A leucine in a short strand marks the middle of this site, between a helix and a loop rich in arginine and phenylalanine. It belongs to our target, an HNH endonuclease from Cyanophyceae, possibly just one domain of it. The binder is a nanobody of 119 residues.

Target sequence: MGRHPQVNQRVVLLLKRQKGICPFCRLFFRDRDLLEIDHIIPRSQGGLDEFKNLQLLHRHCHDAKSAKDSR

Starting nanobody: QVQLVESGGGLVQAGGSLRLSCAASGITSSIIAMGWYRQAPGKERELVAGIVIDDGNTYYADSVKGRFTISRDNAKNTVYLQMNSLKPEDTAVYYCAAVVGSSGLSLYWGQGTQVTVSS

Co-folded model of the target and the binder:
Amino acid sequence: MGRHPQVNQRVVLLLKRQKGICPFCRLFFRDRDLLEIDHIIPRSQGGLDEFKNLQLLHRHCHDAKSAKDSR
Amino acid sequence: QVQLVESGGGLVQAGGSLRLSCAASGITSSIIAMGWYRQAPGKERELVAGIVIDDGNTYYADSVKGRFTISRDNAKNTVYLQMNSLKPEDTAVYYCAAVVGSSGLSLYWGQGTQVTVSS
Repeated sequence: MGRHPQVNQRVVLLLKRQKGICPFCRLFFRDRDLLEIDHIIPRSQGGLDEFKNLQLLHRHCHDAKSAKDSR
Repeated sequence: QVQLVESGGGLVQAGGSLRLSCAASGITSSIIAMGWYRQAPGKERELVAGIVIDDGNTYYADSVKGRFTISRDNAKNTVYLQMNSLKPEDTAVYYCAAVVGSSGLSLYWGQGTQVTVSS
């Protein structure tokens, strides 16, 4: 589980890399959006816990992706 | 409920300076990070500067590095953007953003403040 300082750094860096866009739905993060840090390749499928395998998603997009990944 | 209030925008000649402020209110949980985005007409919104609150680390877009400085008031939920050596391409609406963490991550935006740099 990400610790507070690591989560905070990753959030800023991901927002910079993604230009404020959710890569799942391709929409901008809007005011009051709920966000989740997501492993692009899930850890259960061999994905590593490293920055290149992370993305920031809307919570609802994260839930949708998680459902797809577990099929 | 969290609210972000920006101030300090305006019209300035190229080579000049402006200082933007963003005050966060309604804080009921921890602010994780604050930052500034800008959007010029016909362009995508881009991150200008960000600061991680607990470790103080700062991040800048390449186009503003060395000219802009993000800082915060240790006693307040306020961040500043000192903008020096302004260029016409810095003309944009500047938005304050905050990420707040409690049981999850929430993103908040300010209303935006116009910065116009004349040549």

Numbering runs straight along each chain, with no antibody scheme. The structures and the shifts in binding all come from computer predictions of the interface, and none is measured.

That leucine is the target's Leu35. The nanobody's CDR3 runs alongside it, making backbone hydrogen bonds to the target's Arg32, Asp33 and Leu35. CDR1 and CDR2 face the target helix bearing Asn8, Gln9, Val11 and Val12, while framework Trp109 meets the target loop around Phe29. Each round changes the baseline, the best design so far, and every changed residue is the nanobody's.

Q: Does valine in place of Leu105 raise, lower or preserve binding to the target?

A: It lowers predicted binding sharply. In CDR3, Leu105 rests against the target's Leu35 and hydrogen-bonds to it, backbone to backbone. With valine, no reliable pose emerges. A shorter side chain, branched next to the backbone, may cover this greasy surface poorly. The baseline stays.

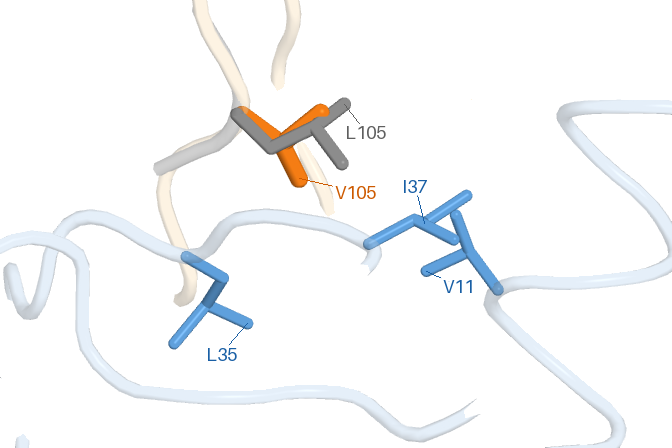
Valine in place of Leu105 near the target's Val11, Leu35 and Ile37, with the old side chain gray, the new one orange and target residues blue. In every panel, a dashed line is a polar contact in that particular model; the description keeps to bonds found in a majority of the models.

Q: Do tryptophan in place of Val52 and phenylalanine in place of Asp54 leave binding unchanged?

A: No, predicted binding falls a long way. In CDR2, Val52 sits against the target's Asn8 and Val12, and Asp54 hydrogen-bonds to that asparagine. The variant cannot be placed with confidence. Large rings may crowd the helix, and phenylalanine cannot supply the bond, but we cannot apportion the blame. Neither is kept.

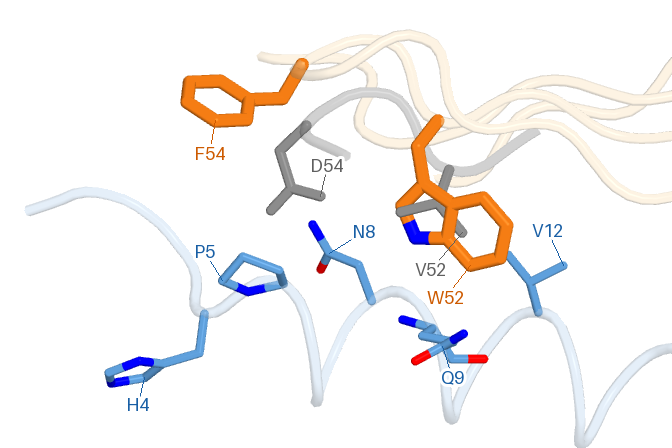
Tryptophan in place of Val52 and phenylalanine in place of Asp54, by the target's Asn8, Gln9 and Val12.

Q: Would histidine in place of Leu107 hurt how this binder sticks?

A: Yes, it is predicted to hurt badly. This CDR3 leucine nestles against the target's Phe29 and Leu35, while its backbone bonds to the target's Arg32 and Asp33. Histidine leaves the pose uncertain, probably because a rigid, polar ring suits those oily neighbours poorly. Leucine remains.

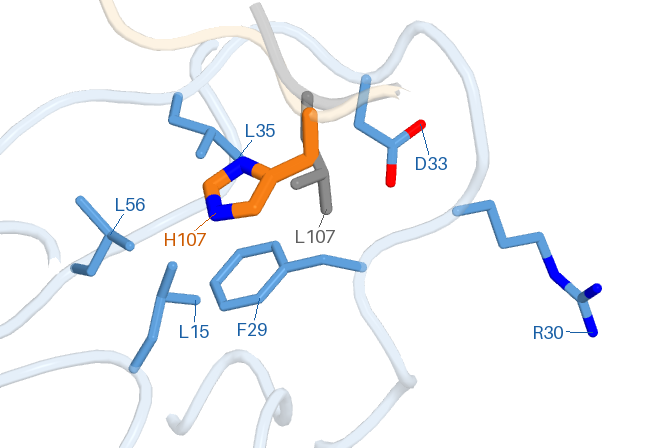
Histidine in place of Leu107, laid onto the baseline pose near the target's Phe29 and Leu35.

Q: Suppose we introduce leucine in place of Ile32, histidine in place of Asp55 and histidine in place of Leu107. What happens to binding?

A: Predicted binding decreases steeply. In the baseline, CDR1's Ile32 touches the target's Asn8, and CDR2's Asp55 hydrogen-bonds to the target's Gln9. No trustworthy arrangement appears for the variant. His107 did that by itself, so we learn little about its companions, and we keep none of them.

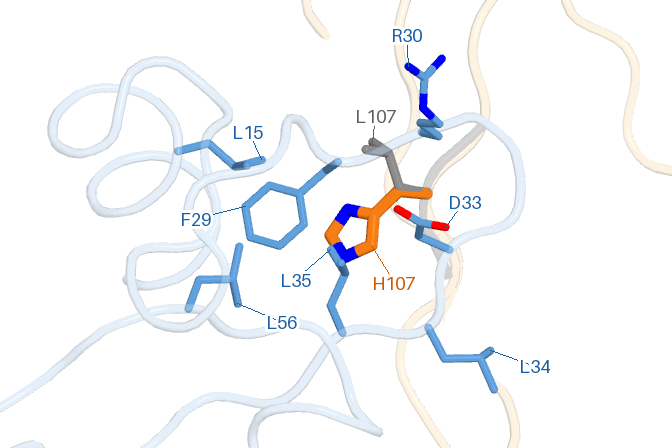
Histidine in place of Leu107, with this variant overlaid on the baseline pose by the target's Leu15, Phe29 and Leu35.

Q: What does methionine in place of Leu107 do to the binder's affinity?

A: It raises the predicted affinity. Methionine keeps the backbone bonds to the target's Arg32 and Asp33 and still touches its Leu35, though contact with its Phe29 fades. Framework Arg45 also comes to rest on the target's Phe28. A flexible, hydrophobic chain plausibly lets the surfaces settle together more comfortably. Met107 joins the baseline.

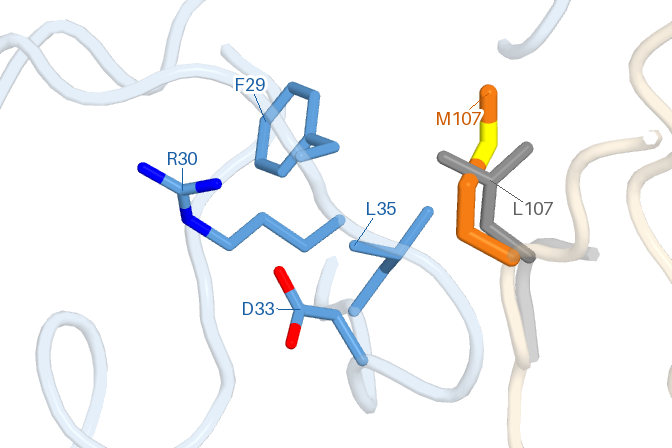
Methionine in place of Leu107 beside the target's Phe29, Asp33 and Leu35.

Q: Is binding raised, lowered or preserved by aspartate in place of Gly101?

A: It is roughly preserved in the prediction. The CDR3 glycine has no lasting contact, whereas aspartate forms a salt bridge with the target's Arg3. Why no gain? Perhaps pairing these charges barely repays the cost of taking them away from water. The baseline keeps glycine.

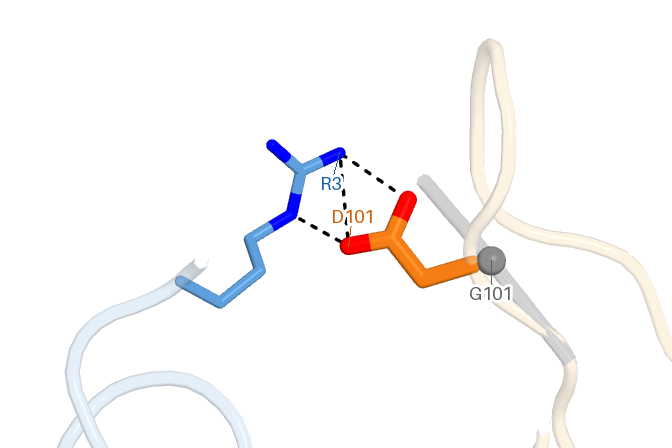
Aspartate in place of Gly101, with the target's Arg3.

Q: Is binding unchanged with methionine in place of Ala33, threonine in place of Gly101 and isoleucine in place of Ser106?

A: No, predicted binding goes up. In CDR1, Ala33 only grazes the target's Val12; methionine lies against both Val12 and Leu15. In CDR3, Ser106 skims the target strand; isoleucine leans on its Arg32 and Leu34. Thr101 finds no steady partner. The nanobody's Ile32 also reaches the target's Val11, and its Tyr59 gains a hydrogen bond to the target's Gln9 as Asp55 loses one. Added hydrophobic contact is a likely reason, though no change is isolated. All three carry forward.

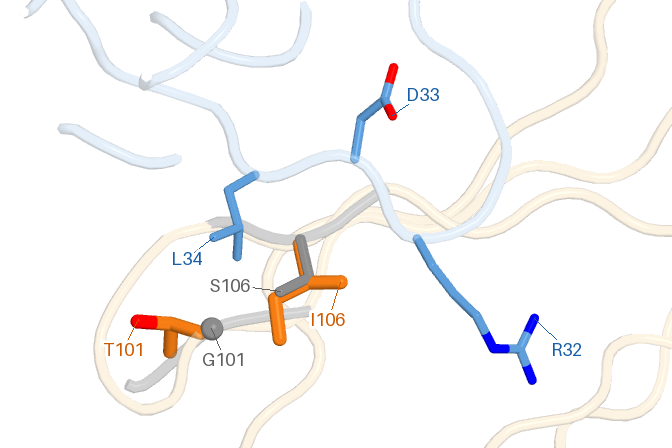
Isoleucine in place of Ser106 and threonine in place of Gly101, with the target's Arg32, Asp33 and Leu34.

Q: Would tyrosine in place of Ile32, phenylalanine in place of Tyr59 and arginine in place of Gly104 hurt binding?

A: Yes, a large loss is predicted. Tyr32 retains isoleucine's contacts and even bonds to the backbone of the target's Val7 and Asn8. But CDR2's Phe59, lacking a hydroxyl, loses the bond to the target's Gln9, and CDR3's Arg104 brings positive charge close to the target's Arg59. The nanobody's Val52 also leaves the target's Val12. Repulsion and the missing bond may both contribute. The baseline stands.

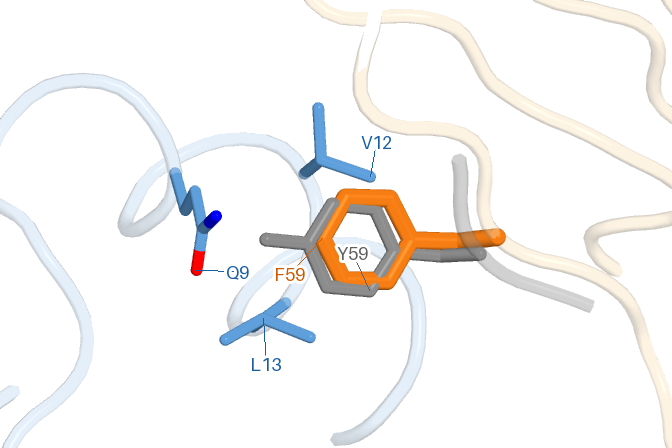
Phenylalanine in place of Tyr59 by the target's Gln9, Val12 and Leu13.

Q: Now take leucine in place of Ile32 alone. What happens to binding?

A: It decreases in the prediction. Isoleucine touches the target's Asn8 and Val11, but leucine reaches only Asn8, and the nanobody's Gln1 slips off the target's Arg32. These side chains are isomers, so shape appears to matter here. We retain isoleucine.

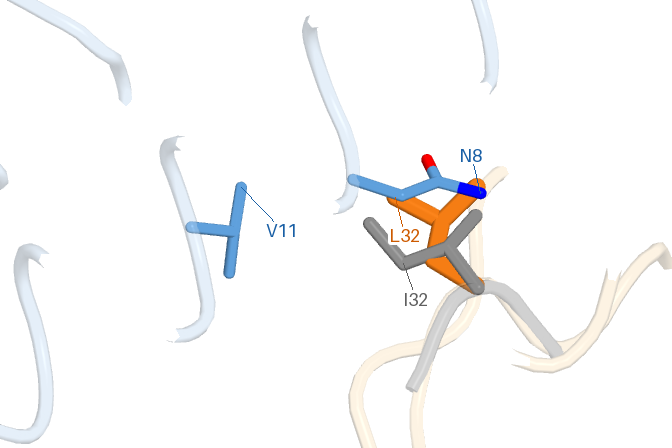
Leucine in place of Ile32 near the target's Asn8 and Val11.

Q: What does arginine in place of Asn57 do to affinity?

A: Nothing meaningful; predicted affinity holds steady. This CDR2 asparagine merely brushes the target's Gln9, while arginine lies against it and forms a hydrogen bond. Meanwhile the nanobody's Val2 loses its backbone bond to the target's Arg32, so gain and loss may cancel. Arginine is not adopted.

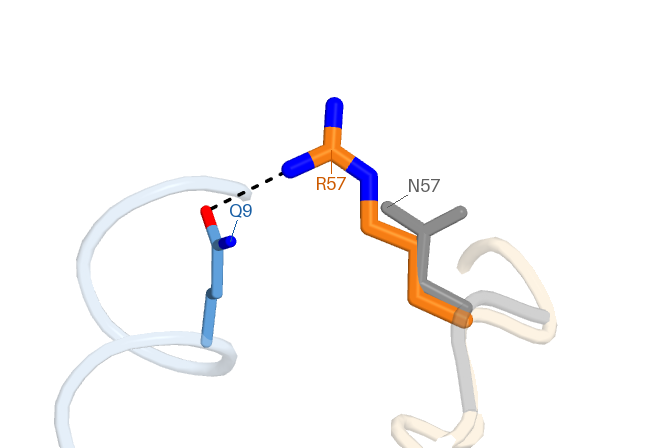
Arginine in place of Asn57, with the target's Gln9.

Q: Do leucine in place of Ile32, asparagine in place of Ser103 and valine in place of Leu105 raise, lower or preserve binding?

A: They lower it greatly, by prediction. Leu32 again misses the target's Val11, and CDR3's Asn103 gives up serine's faint contact with the target's Arg59. Val105 stays with the target's Leu35 but trades its Ile37 for its Val11. The nanobody's Val2 and Tyr59 lose their hydrogen bonds too. Leu32 and Val105 each did harm alone, so Asn103 need not be responsible. Nothing carries forward.

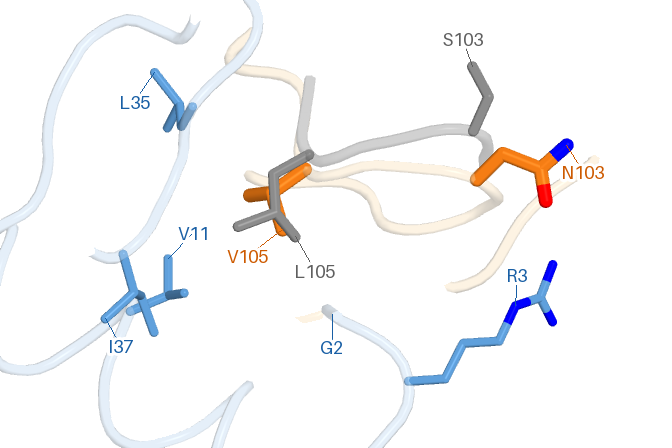
Valine in place of Leu105 and asparagine in place of Ser103, with the target's Arg3, Val11, Leu35 and Ile37.

Q: Do glycine in place of Asp54 and threonine in place of Leu105 leave binding unchanged?

A: No, computed binding goes far down. Glycine forfeits the hydrogen bond to the target's Asn8, and the nanobody's Val52 also loses that partner. Threonine holds on to the target's Leu35 but falls short of its Ile37. The nanobody's first residues also release the target's Arg32. Either change could be costly, and threonine shares valine's short, branched shape. Both are dropped.

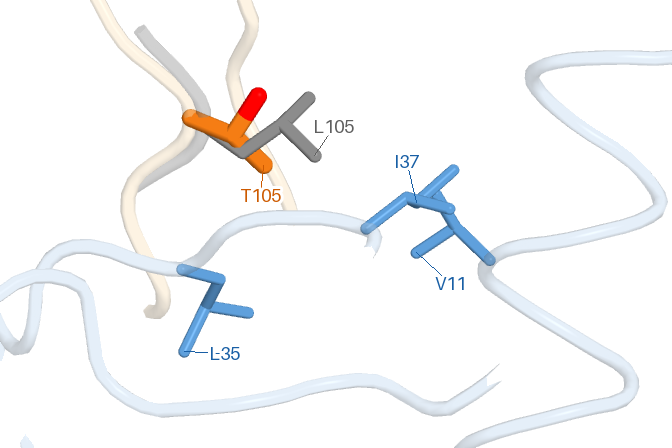
Threonine in place of Leu105 near the target's Val11, Leu35 and Ile37.

Q: Would serine in place of Ile32, aspartate in place of Thr101 and valine in place of Gly104 hurt binding?

A: No, they are predicted to help. Serine swaps packing on the target's Asn8 and Val11 for a hydrogen bond to Asn8. Asp101 forms a salt bridge with the target's Arg3, where threonine had no partner, and Val104 lightly touches the target's Arg3, Leu34 and Arg59. Framework Tyr37 gains a bond to the backbone of the target's Leu15, although Gln1 loses its packing. Since that salt bridge brought no gain earlier, the other changes or the combination may be responsible. All three enter the baseline.

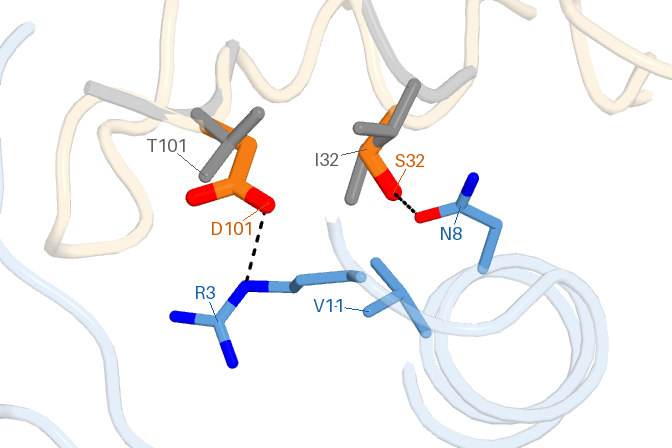
Serine in place of Ile32 and aspartate in place of Thr101, with the target's Arg3, Asn8 and Val11.

Q: Suppose we try aspartate in place of Tyr59, threonine in place of Ser103 and aspartate in place of Met107. What happens?

A: Predicted binding decreases heavily, and the model finds no convincing pose. Tyr59 normally covers the target's Val12 and Leu13 and bonds to its Gln9, Met107 rests on its Leu35, and Ser103 hardly meets its Arg3. Putting negative charges against both hydrophobic patches is the probable trouble. We keep the baseline.

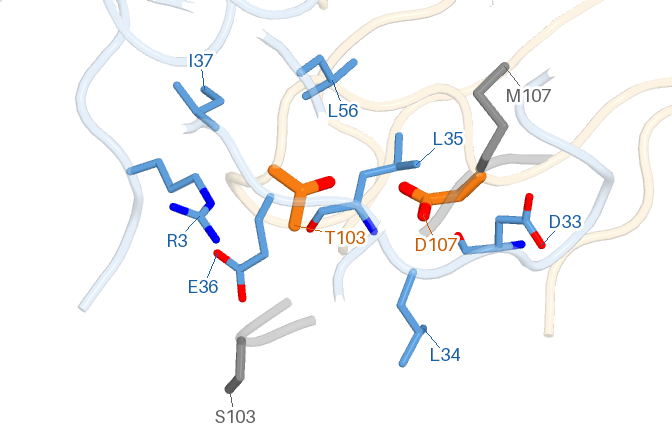
Aspartate in place of Met107 and threonine in place of Ser103, laid onto the baseline pose near the target's Arg3, Asp33 and Leu35.

Q: What do valine in place of Ser32 and lysine in place of Tyr59 do to affinity?

A: They lower the modelled affinity. Valine touches the target's Asn8 and Val11 but cannot make serine's hydrogen bond. Lysine still lies along the target's Val12 and Leu13, yet loses the bond to its Gln9. Elsewhere, the nanobody's Tyr60 gains a backbone bond to the target's Lys16, while Arg45 leaves the target's Phe28. The losses seem to outweigh the gains, and neither change stays.

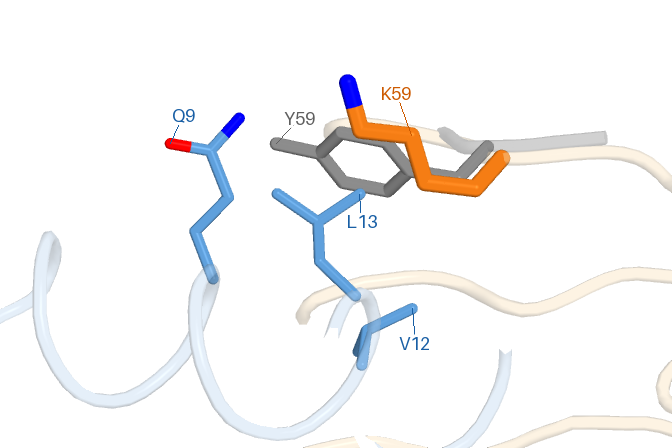
Lysine in place of Tyr59 by the target's Gln9, Val12 and Leu13.

Q: Do asparagine in place of Ser103 and phenylalanine in place of Leu105 raise, lower or preserve binding?

A: They raise predicted binding. Asn103, like serine, only brushes the target's Arg3. Phe105 keeps leucine's backbone bond to the target's Leu35 and its packing there and on Arg3, then extends to the target's Val7, Val11 and Ile37. The ring apparently fills a hydrophobic hollow between helix and strand, making it the likelier contributor, though it is not tested alone. Both join the baseline.

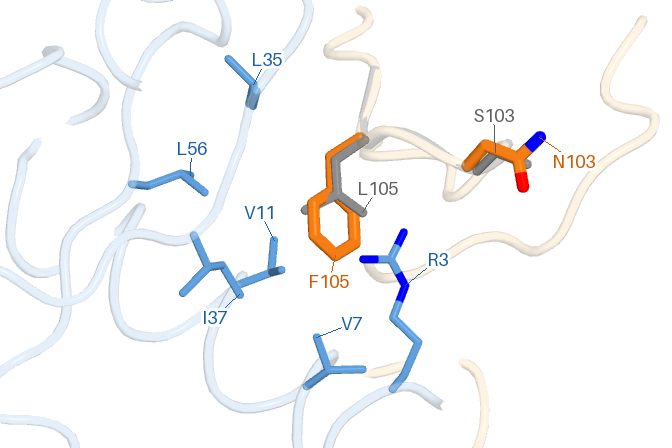
Phenylalanine in place of Leu105 and asparagine in place of Ser103, with the target's Arg3, Val7, Val11, Leu35 and Ile37.

Q: Does arginine in place of Ser32 leave binding unchanged?

A: No, predicted binding drops a great deal. Arginine touches the target's Asn8 without serine's hydrogen bond. The nanobody's Tyr60 gains a backbone bond, but its Met33 and Tyr37 lose the target's Leu15, and its Val52 loses the target's Val12. The long, charged chain may shift the binder along the helix. Serine stays.

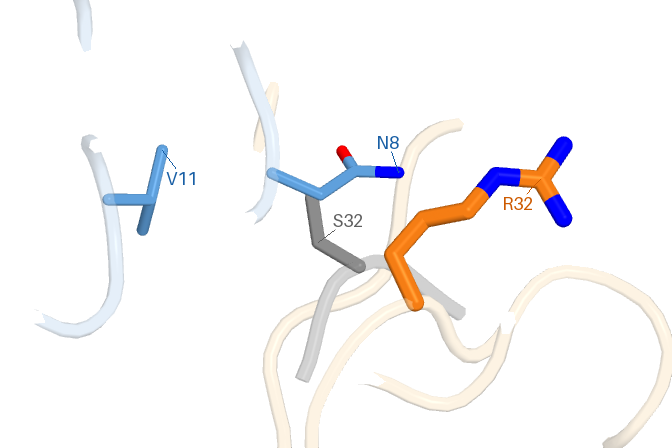
Arginine in place of Ser32 near the target's Asn8 and Val11.

Q: Would isoleucine in place of Val104 and serine in place of Met107 hurt binding?

A: Yes, severe harm is predicted, with no dependable pose. In this baseline, Val104 rests on the target's Leu34, Glu36 and Arg59, and Met107 touches its Phe29 and Leu35. Isoleucine is a modest enlargement, whereas serine removes a hydrophobic anchor. Serine is the stronger suspect, given the other polar residues tried there, but it is not isolated. Neither is kept.

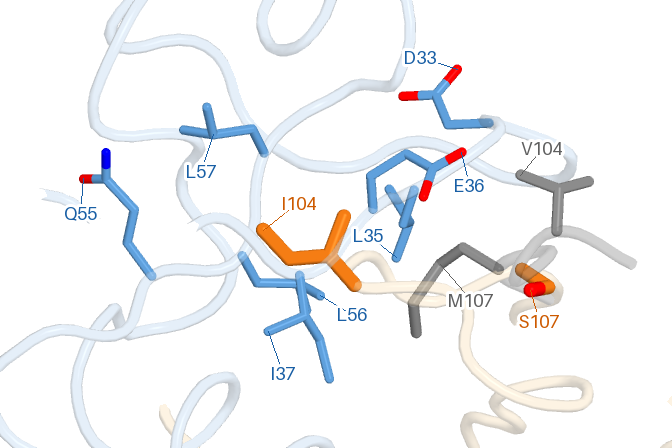
Isoleucine in place of Val104 and serine in place of Met107, overlaid on the baseline pose near the target's Leu35, Glu36 and Leu56.

The best design overall is the baseline from round 16, predicted to bind far better than the start, with a confidently modelled interface. It carries Ser32, Met33, Asp101, Asn103, Val104, Phe105, Ile106 and Met107.

Final nanobody: QVQLVESGGGLVQAGGSLRLSCAASGITSSISMMGWYRQAPGKERELVAGIVIDDGNTYYADSVKGRFTISRDNAKNTVYLQMNSLKPEDTAVYYCAAVVDSNVFIMYWGQGTQVTVSS

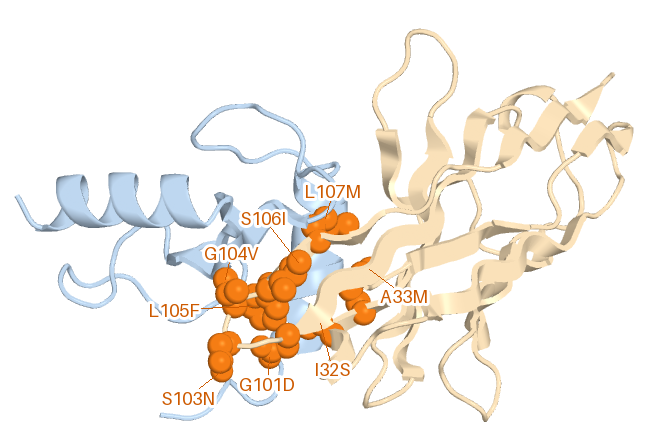
The whole final complex, with the target pale blue, the binder pale orange and side chains that differ from the start as orange spheres.

So what does this target want? The predictions favor a CDR3 that pairs its backbone with the target's Arg32, Asp33 and Leu35 and presents hydrophobic side chains. Binder position 105 does best with a large one, phenylalanine, reaching the target's Val7, Val11 and Ile37. Position 107 favors methionine over leucine beside the target's Phe29 and Leu35. Val104 and Ile106 cover the target's Leu34, and framework Trp109 holds the neighbouring loop.

Along the target helix, the predictions favor binder Met33 and Val52 against its hydrophobic face, Ser32 and Asp54 bonding to the target's Asn8, and Tyr59 both packing and bonding to the target's Gln9. Several of these preferences rest on grouped changes.

The predictions argue against polar or charged residues at binder position 107, short branched ones at 105, and leucine or arginine at 32. Less certainly, they disfavor large rings at 52 and 54, replacing Tyr59, and positive charge near the target's Arg59. An extra salt bridge or hydrogen bond at the rim, taken alone, brings no predicted gain here.